Changing a minibinder against a NIPSNAP domain-containing protein

A protein surface that mixes helices and strands, greasy side chains and charges of both signs poses an awkward chemical problem. A binder has to cover the nonpolar parts while giving each polar group it buries a partner as good as the water it displaces. The target here, a NIPSNAP domain-containing protein, offered such a surface to an 82-residue minibinder. Nothing was measured in a lab: every structure and every effect described is a computed prediction.

Target sequence: MITCVVHYKIDPDKLADFERFSRAWIYLVNKHKGQHHGYFLPSEGASDVALALFSFESLAAYEQYRTRFGKDKEFIAADKIRDESGCVIRYERTFMRPLLPNEVDGPPDGWQK

Starting binder: MSYERLTALLRSIFMEEAGFNSRKAGVESLEEAAAFAEEALRSHRRNSQAAFALEKATPEEQEEILENIRRTARRNLKSFVR

Here is the predicted structure of the unmutated complex.
Amino acid sequence: MITCVVHYKIDPDKLADFERFSRAWIYLVNKHKGQHHGYFLPSEGASDVALALFSFESLAAYEQYRTRFGKDKEFIAADKIRDESGCVIRYERTFMRPLLPNEVDGPPDGWQK
Amino acid sequence: MSYERLTALLRSIFMEEAGFNSRKAGVESLEEAAAFAEEALRSHRRNSQAAFALEKATPEEQEEILENIRRTARRNLKSFVR
């Protein structure tokens, strides 16, 4: 399992548009054999950054998923929210090996008496 | 996944991001586009999927990947500027 972390720089005056964009991508990832872990929006602190985390079974599965981006009407519509509103200023993706809560089934070794 | 397929995937990912980010930054020249792509790649080298995959590549393979990204960025900018 591989997790994509998207680091966003956003226009703080367009958070409502970014949230619409985010909701669309949560739906699309979950629909297409991914697992979305959520978008993380500004609250306190910096007003212009956000994160998104989602996973696929493998990079090969992610590669297959990406083939839809220019062809599928829903993917085109999701990108249109970003492009027409200008809510995203910059983004970069990092792929990481996840360690998720459901993989932890007890106390760490050496914590038990 | 083969080394060739992984390299192609990472190149596609970086070029997509660099293309978007450079357009938003208003990059207008070949020199600016090349510098922008190199900086984007250096920024990702520690913290991106490219860093993970490049860590497994030889120094020669790493430089080839970087040069291919630079070359593609230069071509795409020429296509946009015409």

Each design was made from the best binder so far, called the parent, and compared with it. The first parent was the starting binder, which could not be placed on the target with confidence.

Design 1. With E16T+F20M, computed binding went down. Both changes lay in the binder's first helix, where an acid became a short, neutral threonine and an aromatic ring became a flexible methionine. Neither this design nor the parent had a reliable position on the target, so no particular contact could be blamed, and the parent stayed.

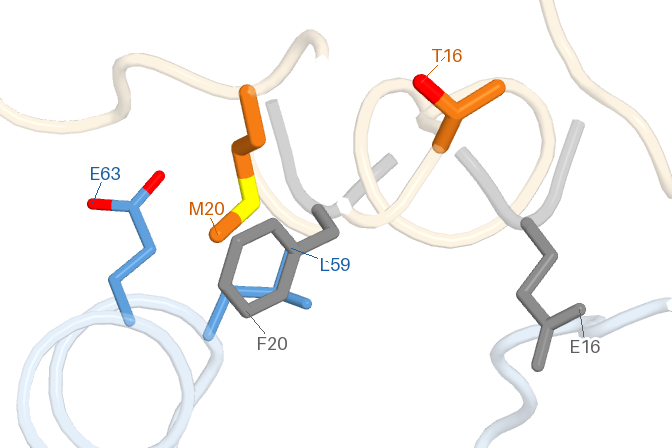
F20M and E16T near target L59 and E63, with the old binder overlaid on the new pose, old side chains in gray, new ones in orange and target residues in blue. Each close-up shows one of several predicted models, with close polar atoms joined by dashes; only those that persist from model to model count as bonds in the text.

Design 2. The predicted effect of S29T+H44F was negative. Threonine added a methyl group to a binder loop, and phenylalanine replaced a polar ring in the second helix with a purely nonpolar one. The binding mode remained uncertain, and both changes were dropped.

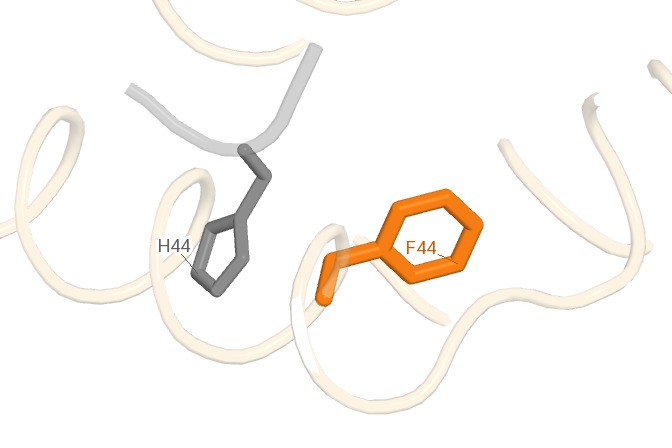
H44F, with the old binder overlaid on the new pose and no target residue near enough to draw.

Design 3. H44F+Q49R reduced predicted binding. The same phenylalanine now came with a long, positive arginine in place of a neutral amide further along the second helix. No dependable contacts emerged. H44F had appeared in two discarded designs, though never alone, so its own effect was unknown.

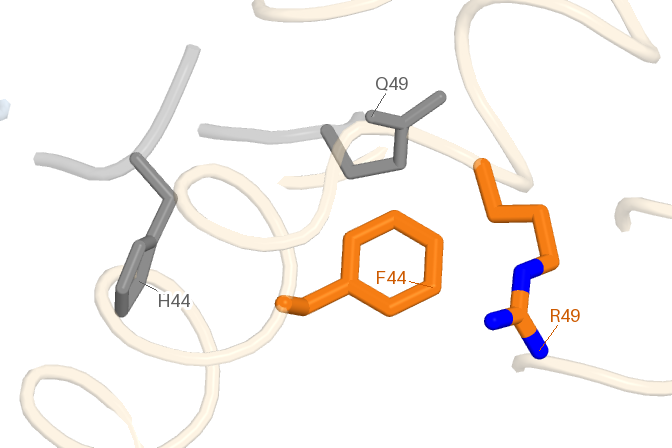
Q49R and H44F, with the old binder overlaid on the new pose and no target residue in range.

Design 4. For L6D+I13A, computed binding fell. The pair stripped nonpolar bulk from the first helix, turning a leucine into an acid and trimming an isoleucine to a methyl group. Such losses can weaken a binder's own core or its binding face, but without a trustworthy complex these possibilities could not be separated. The parent was kept.

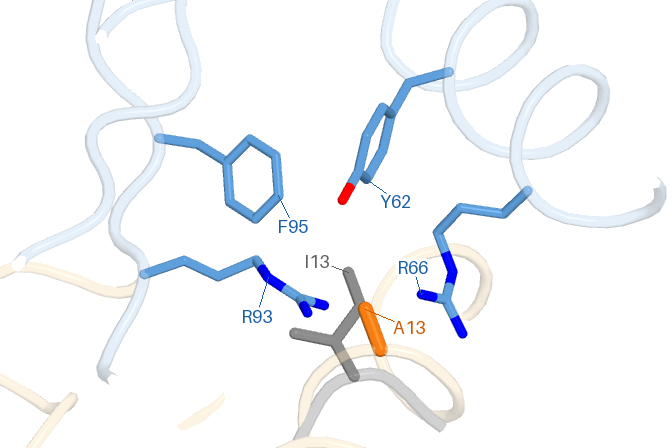
I13A with target Y62, R66, R93 and F95.

Design 5. M1W+I13V had a negative predicted effect. A large indole ring went onto the binder's first residue, while position 13 lost just one carbon and kept its branched shape. The binder's placement was still in doubt, leaving the decline unexplained, and neither change was retained.

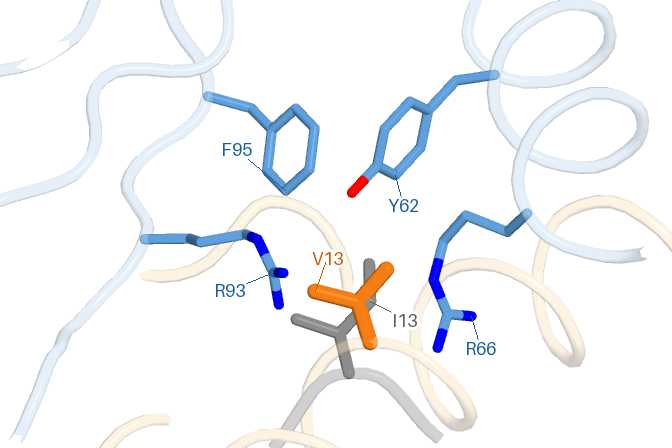
I13V with target Y62, R66, R93 and F95.

Design 6. Predicted binding was reduced by N21S+K24Q. Both first-helix positions stayed polar, but serine reaches less far than asparagine, and glutamine lacks the charge of lysine. There was no credible interface in which to trace either loss, and the parent stood.

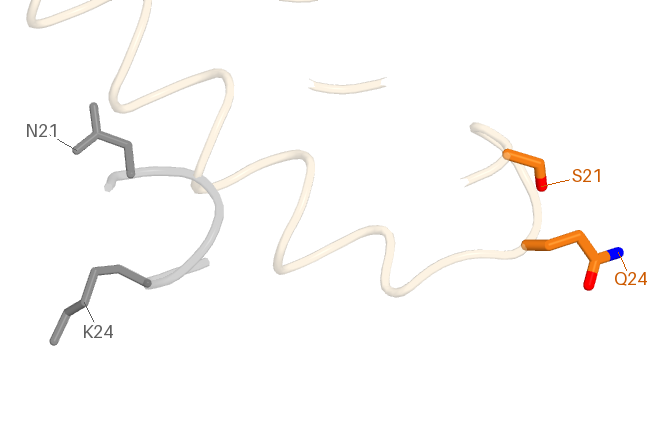
K24Q and N21S, with the old binder overlaid on the new pose and no target residue close by.

Design 7. L6F+F20E sent computed binding down. The first helix gained an aromatic ring near its start and lost one further along to a glutamate, which is costly to bury without a partner. Whether that cost applied could not be read from so uncertain a complex. The pair was set aside.

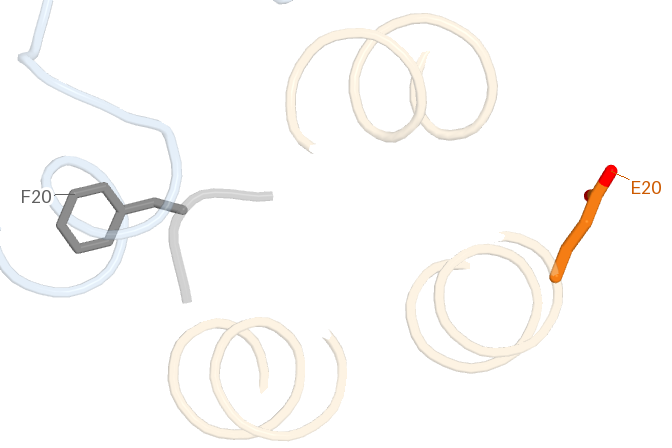
F20E, with the old binder overlaid on the new pose and no target residue near enough to show.

Design 8. With R5Y+E16M, the predicted effect was negative. Two charged residues of the first helix gave way to more hydrophobic ones, sacrificing possible salt bridges for possible packing. The extra greasy surface produced no well-defined binding mode, and the parent remained.

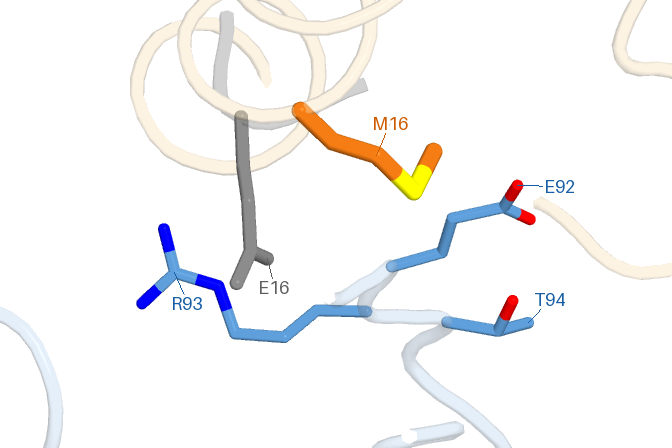
E16M near target E92, R93 and T94, with the old binder overlaid on the new pose.

Design 9. S12D+E16V lowered predicted binding. In effect, a negative charge moved one turn back along the first helix, and its old position received valine, a residue that favors helices less. No reliable contacts were available to judge either change, and this design was discarded.

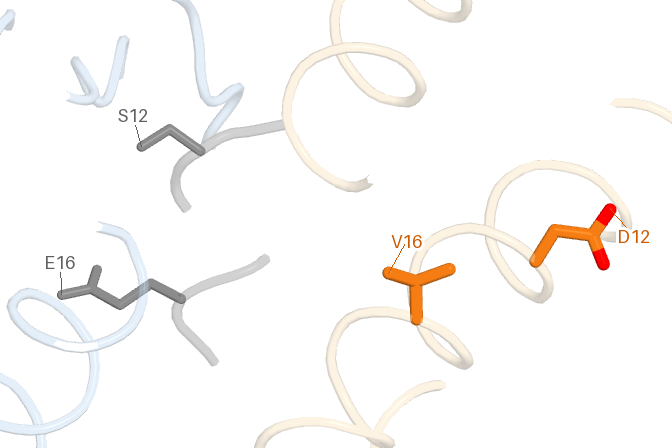
E16V and S12D, with the old binder overlaid on the new pose and no target residue within drawing range.

Design 10. Computed binding dropped with E17S+K24Y. The first helix lost an acid to a small hydroxyl side chain and a base to an aromatic one. With the binder's position unresolved, the structure offered no explanation, and the parent was unchanged.

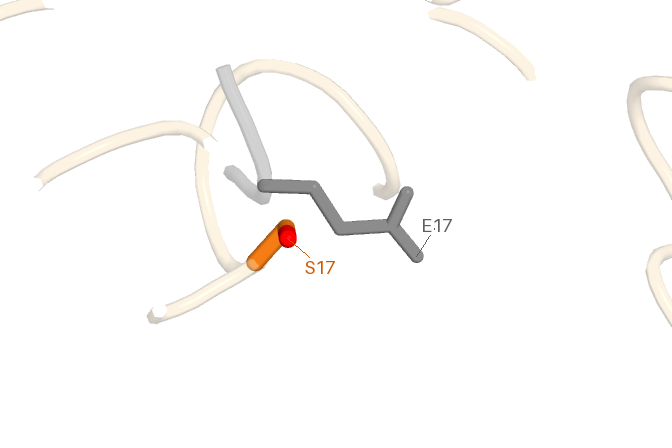
E17S, with the old binder overlaid on the new pose and no target residue nearby.

Design 11. The predicted effect of S12W+Q49R was negative. It put a bulky tryptophan on the first helix and again placed arginine at position 49 of the second. Larger side chains help only when they meet a complementary surface, and no such fit could be established. Neither was carried forward.

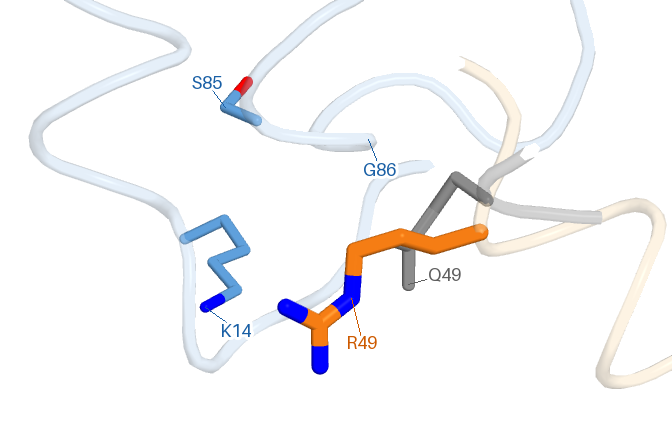
Q49R near target K14, S85 and G86, with the old binder overlaid on the new pose.

Design 12. S43R+L54R greatly improved predicted binding. Where the parent had no dependable contacts, this design settled into a defined position. On the second helix, binder R43 lay against target E92, a strand residue, and formed a salt bridge with it. About three turns further on, binder R54 hydrogen-bonded to the backbone of target M1. Arginine offers a long reach and several hydrogen-bond donors, whereas serine is short and a leucine side chain can donate none. Two separated polar anchors plausibly helped fix the helix in place, although the credit could not be divided between them. This design became the parent.

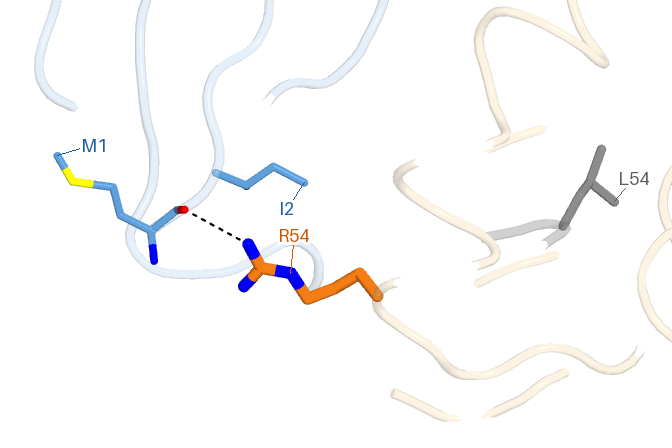
L54R beside target M1 and I2, with the old binder overlaid on the new pose.

Design 13. With E17D+A51Q, computed binding went down sharply. In the parent's first helix, E17 had packed along target Y91, E92 and R93, making both a salt bridge with R93 and a hydrogen bond to its backbone. The shorter D17 kept those polar links but packed only against Y91. On the second helix, A51 had grazed target L59 and F95, while Q51 grazed only F95.

Other contacts disappeared too: binder L9 with target Y62, binder A50 with target F95, and the hydrogen bond from the backbone of binder N47 to target T94. Aspartate may have been too short to lie along the strand, or glutamine too large and polar beside the hydrophobic patch. Either way, a surviving salt bridge did not guarantee a good fit. The parent was retained.

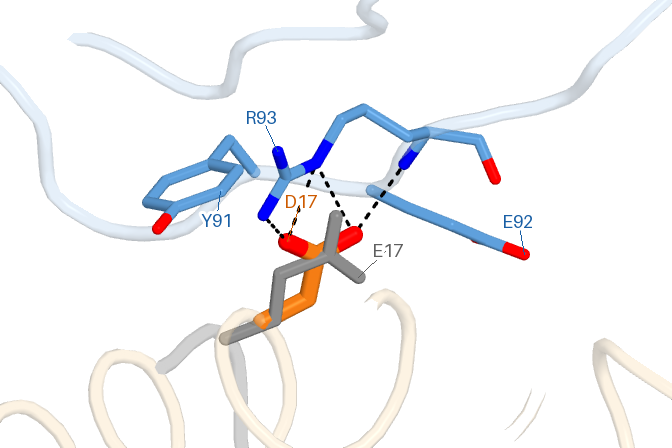
E17D against target Y91, E92 and R93.

Design 14. R43S+N47Q left predicted binding essentially unchanged. Returning binder position 43 to serine removed the salt bridge and left only a faint touch on target E92. One turn away, Q47 preserved the packing and backbone hydrogen bond that N47 had made with target T94, and added a hydrogen bond to E92. Binder R5 also gained packing against target E63. The longer amide may have compensated for the arginine, or the salt bridge may have contributed little. In both readings, R43 was not indispensable, but with no gain the parent stayed.

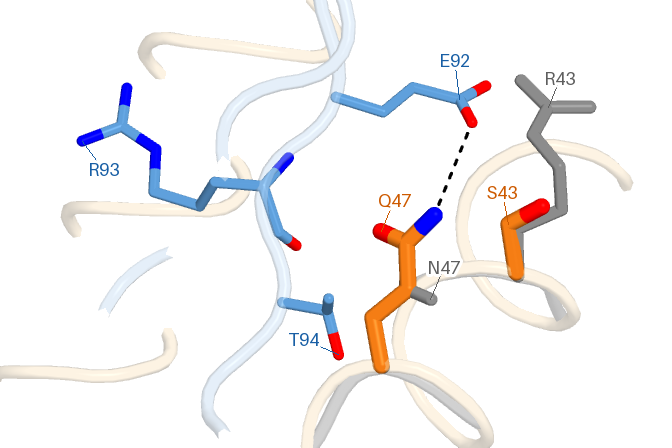
N47Q and R43S with target E92, R93 and T94.

Design 15. The predicted effect of K24R+N47E was about neutral. Binder K24 had simply rested against target I89. R24 kept that contact, packed on G86 and hydrogen-bonded to the backbones of G86 and V88, as suits a side chain rich in donors. E47 made a hydrogen bond to target T94 but lost the packing and backbone bond of N47. Elsewhere, binder R5 gained a hydrogen bond to the backbone of target A60, and binder A50 lost its packing on F95. Gains and losses may have cancelled, and neither change was adopted.

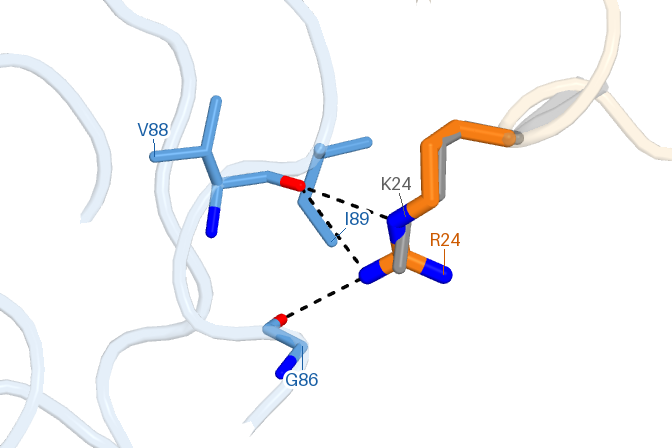
K24R with target G86, V88 and I89.

Design 16. S12D+V81I improved predicted binding. Binder S12 had hydrogen-bonded to R66 on a target helix, and D12 turned that link into a salt bridge. Position 81, in the binder's tail, made no lasting target contact as either valine or isoleucine. Charge pairing was therefore the likelier cause, although an indirect effect of V81I could not be excluded. Binder L9 lost its packing on target Y62, so that contact seemed dispensable. S12D had also been in design 9, but there it came with the removal of E16 and in a parent with no settled position. This time both changes were kept.

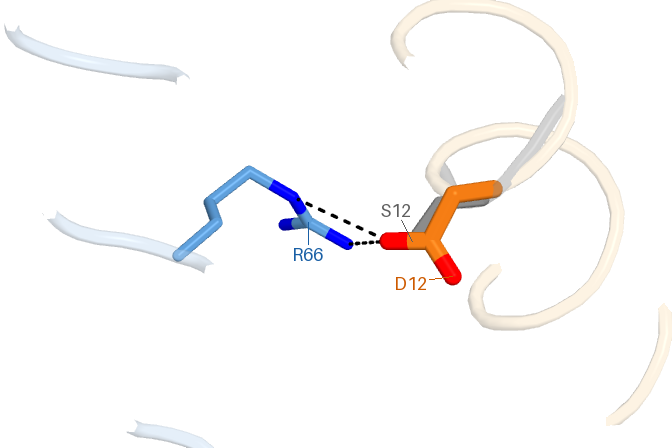
S12D beside target R66.

Design 16 was the best overall. It carried S12D+S43R+L54R+V81I, had a confidently modelled interface, and was predicted to bind far better than the starting binder.

Final binder: MSYERLTALLRDIFMEEAGFNSRKAGVESLEEAAAFAEEALRRHRRNSQAAFAREKATPEEQEEILENIRRTARRNLKSFIR

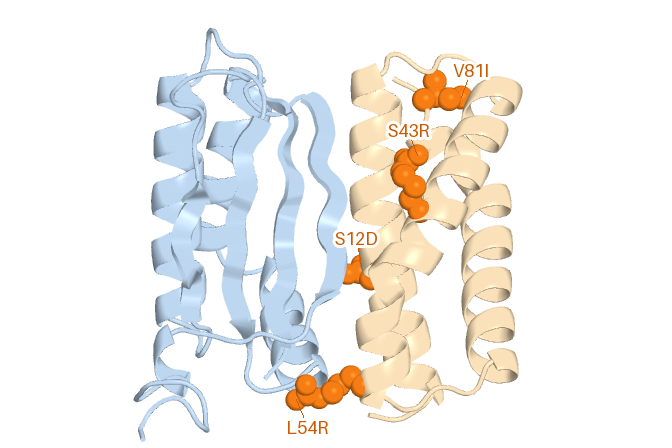
The whole final complex, with the target in pale blue, the binder in pale orange and the side chains that differ from the start as orange spheres.

For this target, the predictions favored a nonpolar patch of contact bordered by matched charges and backbone hydrogen bonds. Binder M1, L9, I13, A50 and A51 together covered target L59 and F95, while F20 lay against target R82, V88 and Y91. Acids at binder positions 12 and 16 paired with target R66, and E17 with R93. Target E63 and E92 received binder R5 and R43, and R54 reached the backbone of target M1. The amides of binder N21 and N47 added hydrogen bonds to the target's strand.

The clearest support was for the arginines at 43 and 54 as a pair, followed by aspartate at 12 alongside I81. Other polar arrangements at 24, 43 and 47 were tolerated without predicted gain. The combination most clearly to avoid was a shorter acid at 17 with a bulkier, polar residue at 51. Hydrophobic side chains at 13 and 20 looked worth preserving from their final contacts, though they were varied only in paired changes before the binder had a defined position.